A leucine in one of the target's helices lay where two loops of the starting nanobody met, surrounded by their hydrophobic side chains. The target was a type II toxin-antitoxin system MqsR family toxin from Anaerovibrio, or possibly one domain of it.

Target sequence: MPKVMDKYTPTYNLDSFKKSKYGIKQSALFGAAAMGFELKDILQAVDSMLPEHFYKSMTSYQNYQIWQDVYHVPYKGYLIYIKFVQGTITEFDLISFKEK

Starting nanobody: DVQLVESGGGSVQAGGSLRLSCAASGKTLRDFAIGWFRQAPGKEREGVAAGIWLVGMTYYADSVKGRFTVSLDNAENTVYLQMNSLKPEDTALYYCAAQDLDIVYIDDPDKYQYWGQGTQVTVSS

Predicted starting complex, target first:
């Protein structure tokens, strides 16, 4: 059965993302650094993601066919906006990591 | 291109310390993600530590956390790996490697474009 792509349903399997050797885009690195976080905080926040943290799926401005999943993740007293997408080299890229 | 040269390896008794150096020519290491990897005989190459100084971040494998420290001397264009409380399990050939900062893959050696020749660390009991 073809998968329906919409903003109310995760496009990607969360567990697959969490277990992957995902890439971290520079935008996510700067977002975490602005919060005073280290690289381990990115990894730990991703490890703590749960399906109930899902917020929405969305397309990019430049490619309407590429969906991105957004989660709102509690971590160390923050609520963190985490966005990831299918990767170009590996399975997934973490593209946003910032305070909601 | 960047060219990387490791140094500082050697033999040490368990509990000892060594400092590895990764000197670069060609380009400024501050503009890269720098990883330290190691490979013991018969094992896969594994990530040990990494630094991304443009954003002030570091990473350490669980097996070395608290014992190893990565740092950058920007003036000397050299990254250091300070290795304390060394164990026989730390015995390996140690490599430094660099990857561009567009998308960073912390612990994947296949994503690092530039590699040094390696420096041997041997820890005896």
């Amino acid at each position: 059965m073809p998968k329906v792509m919409d903003k109310y349903t995760p496009t990607y399997n969360l567990d697959s993302f969490k277990k992957s050797k995902y890439g971290i885009k520079q935008s996510a690195l700067f977002g975490a650094a602005a919060m005073g976080f280290e690289l381990k905080d990115i990894l730990q926040a991703v490890d703590s993601m749960l399906p109930e943290h899902f917020y929405k799926s969305m397309t990019s401005y430049q490619n309407y066919q590429i969906w991105q999943d957004v989660y709102h993740v509690p971590y160390k007293g923050y609520l963190i906006y985490i966005k990831f997408v299918q990767g170009t080299i590996t399975e997934f890229d973490l593209i946003s990591f910032k305070e909601k | 291109d960047v060219q990387l040269v490791e140094s500082g390896g050697g033999s040490v008794q368990a509990g000892g310390s060594l400092r590895l150096s990764c000197a670069a020519s060609g380009k400024t290491l501050r503009d890269f993600a720098i990883g330290w990897f190691r490979q013991a005989p018969g094992k896969e190459r594994e990530g040990v530590a990494a630094g991304i100084w443009l954003v002030g971040m570091t990473y350490y494998a669980d097996s070395v956390k608290g014992r190893f420290t990565v740092s950058l001397d920007n003036a000397e264009n050299t990254v250091y790996l300070q290795m304390n409380s060394l164990k026989p399990e730390d015995t390996a050939l140690y490599y430094c490697a660099a990857q561009d900062l567009d998308i960073v893959y912390i612990d994947d050696p296949d994503k690092y474009q530039y590699w040094g020749q390696g420096t041997q660390v041997t820890v005896s009991s």

Nanobody residues are numbered sequentially, without an antibody numbering scheme. All structures and binding effects here were computed, and only experiments could confirm them.

That leucine was the target's Leu29. The binder's CDR2 covered it and nearby helical residues, including Phe30 and Leu39, while CDR3 ran along the strand from Gly23 to Lys25. Each variant was made from, and compared with, the best design so far, called the working design.

## Variant 1: M57Y

Met57 in the binder's CDR2 lay against the target's Leu29, Ala32, Ala33, Glu38 and Leu39. With tyrosine there, the variant underperformed in silico and could not be placed reliably on the target. A flexible methionine can bend to fit between helices, which a rigid ring probably could not do.

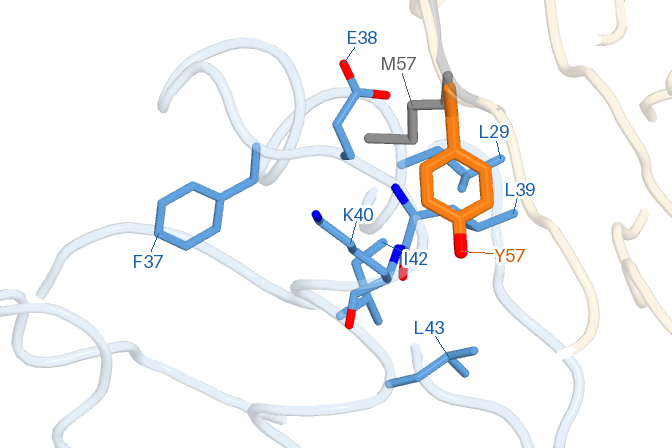
M57Y laid onto the earlier pose near the target's Leu29, Glu38 and Leu39, with the old side chain gray, the new one orange and target residues blue. Throughout, dashed lines are the polar contacts of just the one model drawn; only those that persist from model to model count as bonds in the text.

## Variant 2: G56S

The binder's neighbouring Gly56 only grazed the target's Glu38. Serine made no appreciable difference to the modelled interface. It brushed Glu38 just as lightly, and although the binder's Val55 gained contact with the target's Ala33, the working design stayed as it was.

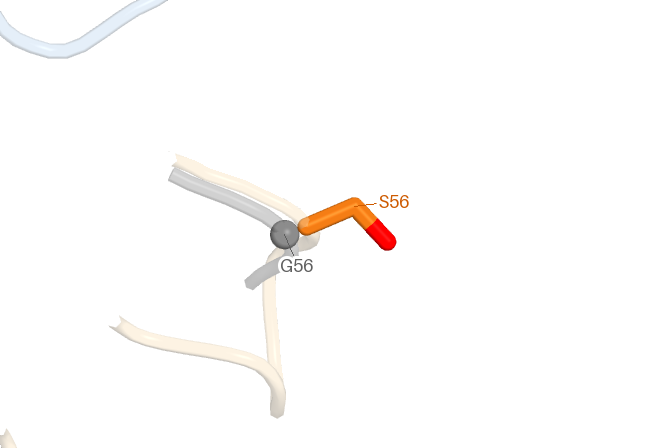
G56S, with no target residue close enough to be drawn.

## Variant 3: V104M

Val104 in CDR3 formed a backbone-to-backbone hydrogen bond with the target's Ile24 and rested against Leu29. The modelled interface deteriorated with methionine, and the binding orientation became uncertain. Valine is compact and favors an extended backbone, so it may have suited both the strand pairing and the available space better.

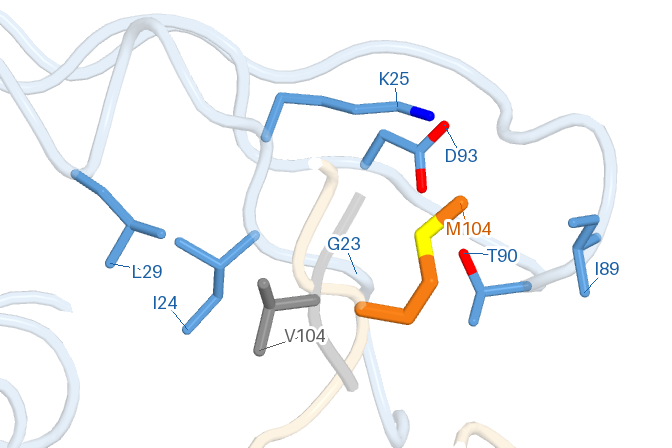
V104M near the target's Ile24, Lys25 and Leu29.

## Variant 4: L101I

The binder's Leu101 hydrogen-bonded through its backbone to the target's Gln26. The isoleucine variant performed about equally in silico. Ile101 leaned against Gln26 instead of bonding to it, and the backbone hydrogen bond from the binder's Thr58 to the target's Glu38 also disappeared. Neither bond seemed essential.

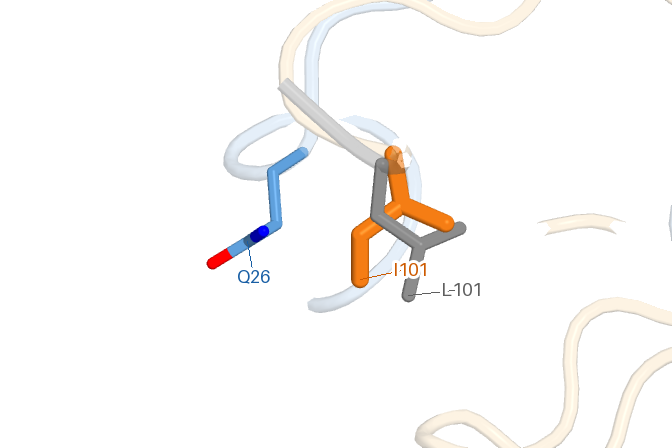
L101I beside the target's Gln26.

## Variant 5: M57R

Arginine replaced the binder's Met57, amid the target's Leu29, Ala32, Ala33, Glu38 and Leu39. The modelled interface deteriorated sharply, leaving no dependable placement. Although Glu38 offered an opposite charge, the surroundings were mostly nonpolar, and burying a charged group there was probably costly. Both this result and the tyrosine one suggested a need for a slim, hydrophobic side chain.

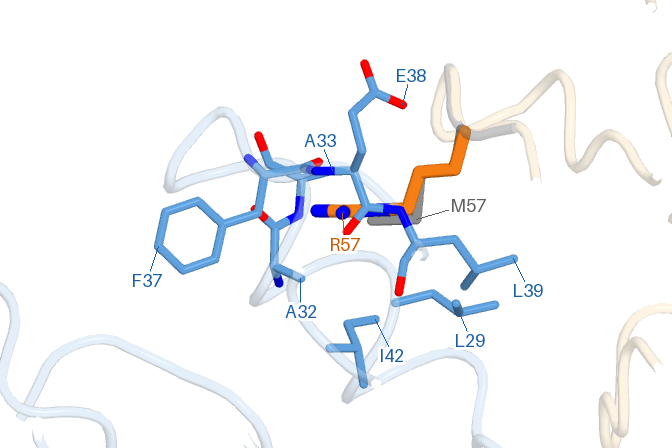
M57R laid onto the earlier pose near the target's Leu29, Ala33, Glu38 and Leu39.

## Variant 6: G56E

This mutation put an acid at the binder's Gly56, which lay at the fringe of the target's Glu38. In silico, performance was essentially unchanged. Glu56 made only glancing contact with Glu38, the binder's Val55 reached the target's Ala33, and the Thr58 hydrogen bond was lost. The two acids may have stayed far enough apart to avoid much repulsion.

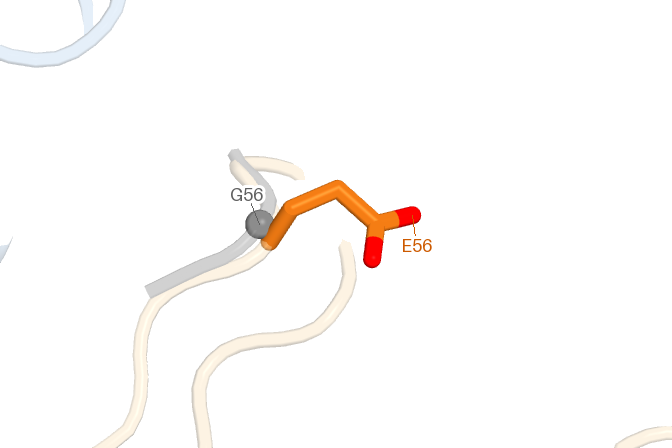
G56E, with no target residue within drawing range.

## Variant 7: G56R

The binder's Gly56, with its faint touch on the target's Glu38, next became arginine. Again the modelled interface held level. Arg56 found no lasting partner, the binder's Asp108 met the target's Lys21, and the Thr58 bond dropped out. Since serine and both charges were tolerated, this side chain probably faced solvent.

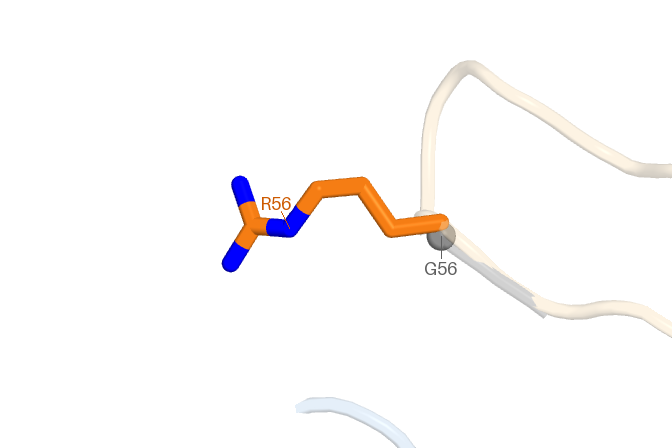
G56R, with no target residue near enough to appear.

## Variant 8: D102V

Asp102 in CDR3 shared a backbone-to-backbone hydrogen bond with the target's Gln26. The valine variant underperformed in silico, and its position on the target was unresolved. Valine has the same backbone groups, so that bond alone did not explain the result. Aspartate may have helped shape the loop that presented them.

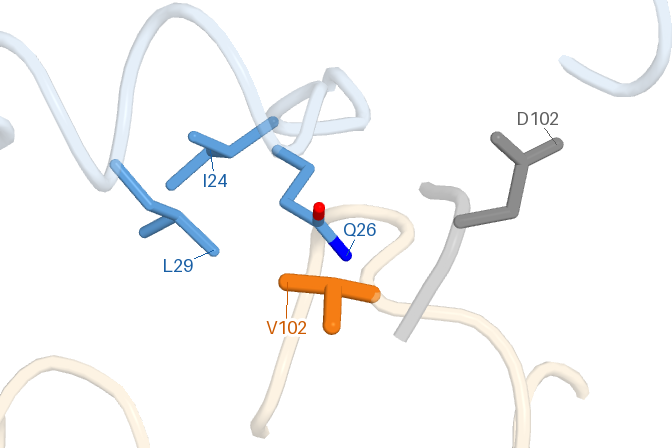
D102V laid onto the earlier pose near the target's Ile24, Gln26 and Leu29.

## Variant 9: I106E

The binder's Ile106 nestled against the target's Ile24, Leu39 and Leu43, where strand and helix came together. Glutamate caused a large deterioration in the modelled interface, and no trustworthy complex emerged. A carboxylate in this greasy patch would likely give up water without finding a polar partner in return.

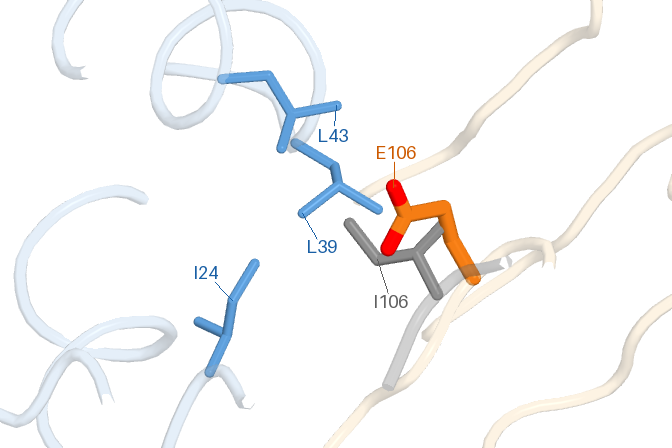
I106E among the target's Ile24, Leu39 and Leu43.

## Variant 10: V55A+I103D+I106W

The binder's Val55 had touched the target's Leu29 and Phe30, Ile103 had lain along Gly23 and Lys25, and Ile106 had met Ile24, Leu39 and Leu43. The triple variant underperformed badly in silico and lacked a reliable orientation. Lost packing from alanine, a new charge from aspartate or crowding from tryptophan could each have contributed, but their effects could not be separated.

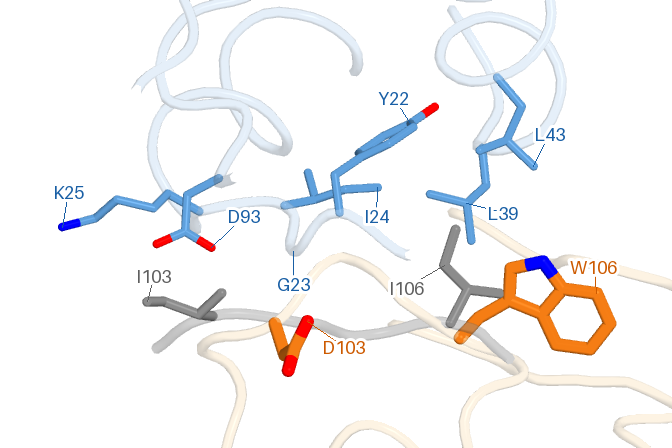
I103D+I106W laid onto the earlier pose near the target's Gly23, Ile24, Lys25, Leu39 and Leu43.

## Variant 11: I52Y

Ile52 in CDR2 contacted the target's Leu29 and Leu39. With tyrosine, the variant neither outperformed nor underperformed the working design in silico. Yet Tyr52 kept no consistent contact, the binder's Thr58 and Leu101 lost their hydrogen bonds, and its Tyr105 left the target's Tyr22. The contacts did not explain why these losses cost so little.

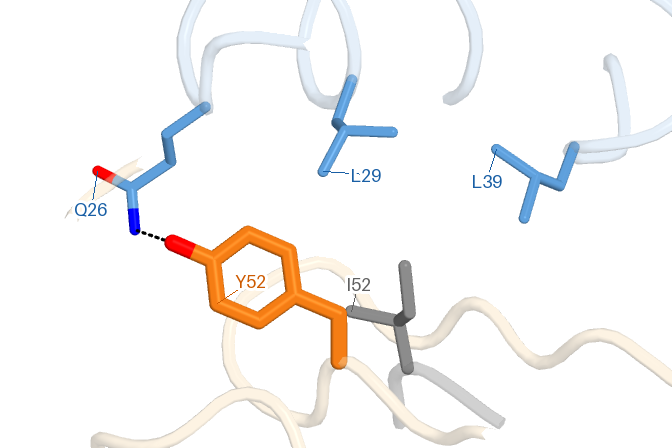
I52Y near the target's Gln26, Leu29 and Leu39.

## Variant 12: L54P

Leu54 in CDR2 sat against the ring of the target's Phe30. The modelled interface improved with proline, and this variant became the working design. Pro54 merely skimmed Phe30 and the Thr58 bond was lost, while the binder's Tyr105 gained a hydrogen bond to the target's Asp93. Proline restricts the backbone, so a stiffer loop or the new bond may have outweighed the reduced packing.

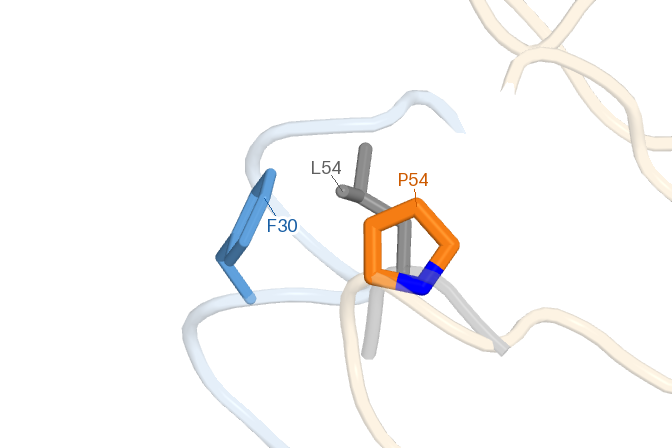
L54P beside the target's Phe30.

## Variant 13: R30F+P54L+D100G

The binder's Arg30 in CDR1 and Asp100 in CDR3 had no persistent target contacts, and its Pro54 lightly touched the target's Phe30. This combination outperformed the working design in silico and replaced it.

The restored Leu54 again lay against the target's Phe30, and the bond between the binder's Tyr105 and the target's Asp93 vanished. Neither the binder's new Phe30 nor its Gly100 engaged the target. Leucine alone had fared less well than proline, so R30F, D100G or both probably helped, perhaps through loop shape, though neither was tested singly.

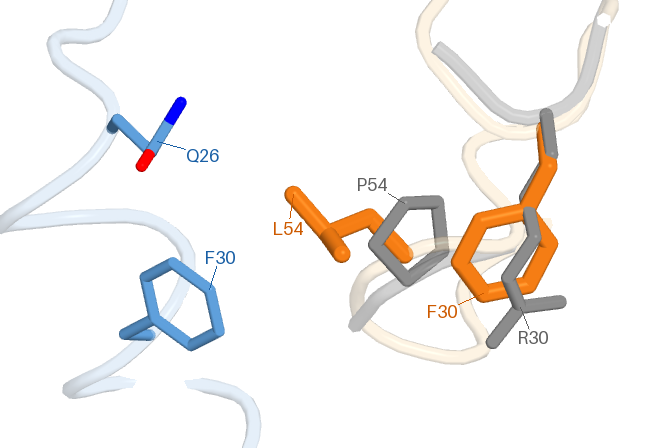
R30F+P54L, with the target's Gln26 and Phe30 drawn.

## Variant 14: I52W+T58Y+D102Y

The binder's Ile52 touched the target's Leu29 and Leu39. Its Thr58 was once more bonded through the backbone to Glu38, as Asp102 was to Gln26. With aromatic residues at all these positions, the modelled interface deteriorated severely and no placement was convincing. The added bulk may have distorted the loops. Losing Asp102 had been unfavorable before, but no single mutation could be blamed here.

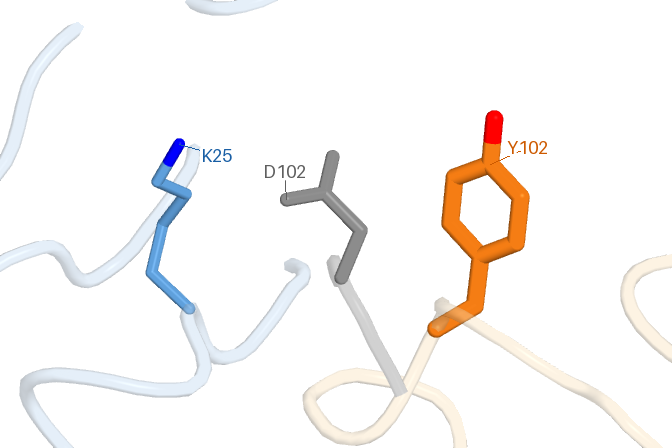
D102Y laid onto the earlier pose near the target's Lys25.

## Variant 15: Y105F

Tyr105 in CDR3 lay over the target's Tyr22 and Gly23. Removing its hydroxyl gave a variant that underperformed in silico. Phe105 nevertheless kept those contacts and added the target's Thr90, so lost packing was not the explanation. The hydroxyl may have suited the polar surroundings near the target's Asp93, although the working design showed no hydrogen bond there.

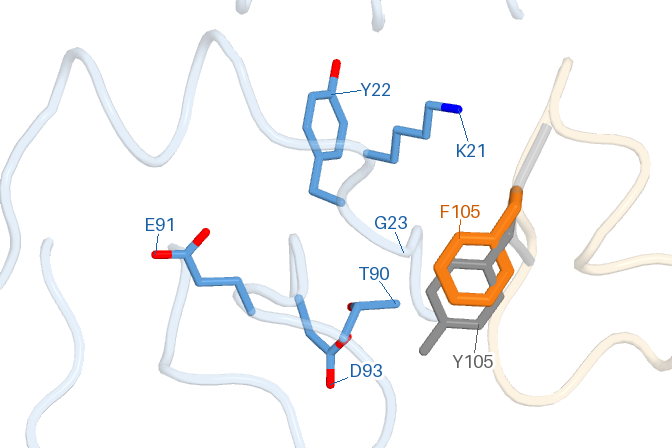
Y105F near the target's Tyr22, Gly23, Thr90 and Asp93.

## Variant 16: K111Y

The binder's Lys111 had touched the target's Ile89 at the start but no longer held any regular contact. When it became tyrosine, the modelled interface deteriorated markedly. Tyr111 did reach the target's Ile89 and Thr90, so extra contact was no guarantee of benefit. Possibly the ring disturbed CDR3, or the lysine's charge had been useful near the target's Glu91.

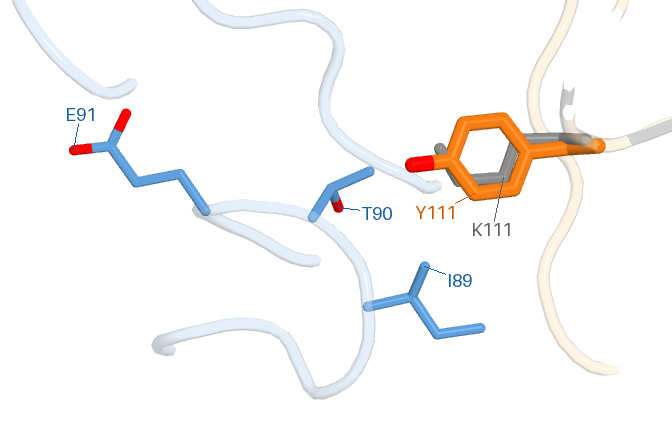
K111Y near the target's Ile89, Thr90 and Glu91.

## Variant 17: Q113D

Gln113, toward the end of CDR3, made no sustained contact with the target. The aspartate variant outperformed the working design in silico and was carried forward. Asp113 also stayed clear of the target, but the binder's Ile103 gained contact with the target's Thr88. The benefit was probably indirect, perhaps a small adjustment in how CDR3 lay along the strand.

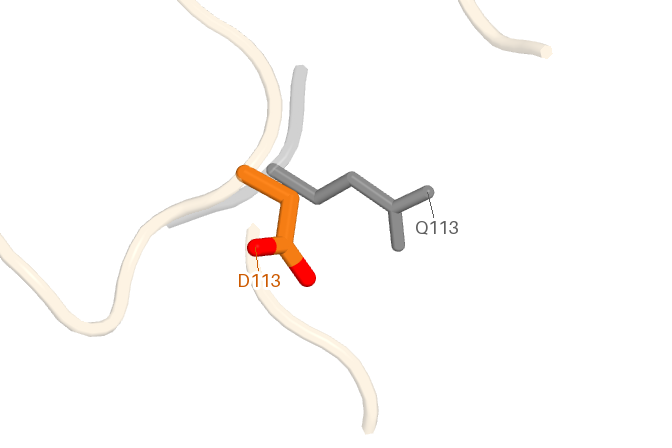
Q113D, with no target residue close enough to be shown.

## The resulting design

The best design overall carried R30F+D100G+Q113D, with position 54 back at leucine. It outperformed the starting nanobody by a wide margin in silico, and its interface was predicted with confidence, although none of its mutated residues touched the target consistently.

Final nanobody: DVQLVESGGGSVQAGGSLRLSCAASGKTLFDFAIGWFRQAPGKEREGVAAGIWLVGMTYYADSVKGRFTVSLDNAENTVYLQMNSLKPEDTALYYCAAQGLDIVYIDDPDKYDYWGQGTQVTVSS

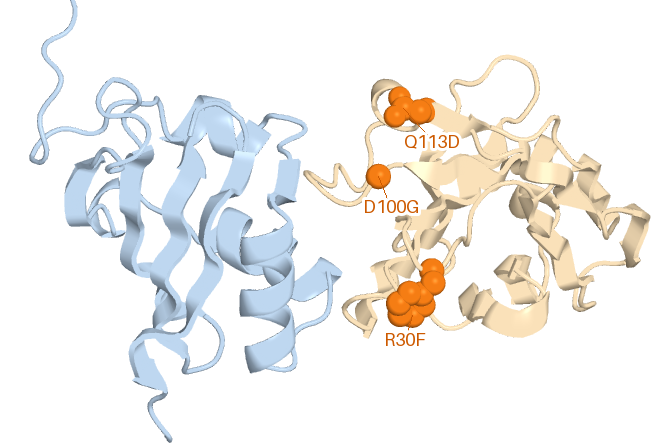
The whole final complex, with the target pale blue, the binder pale orange and side chains that differ from the start as orange spheres.

## What this target wants from a binder

The predictions favored hydrophobic cover over the target's Leu29, Leu39 and Leu43. On the binder, that meant flexible methionine at 57, compact valine at 104 and isoleucine at 106, accompanied by Ile52, Val55 and Tyr59. Either leucine or proline served at 54, beside the target's Phe30.

They also favored a CDR3 whose backbone paired with the target's Ile24 and Gln26, keeping aspartate at 102 and tyrosine, hydroxyl included, at 105. Position 56 accepted either charge, and 52 and 101 each tolerated a substitution. The retained gains came outside the direct contacts, from aspartate at 113 and from phenylalanine at 30 together with glycine at 100.

The changes to avoid, according to the predictions, were charged residues in the hydrophobic patch at 57 or 106, a ring at 57, a longer side chain at 104, valine at 102 and tyrosine at 111. Combinations that put bulky aromatics into the central contacts also fared poorly.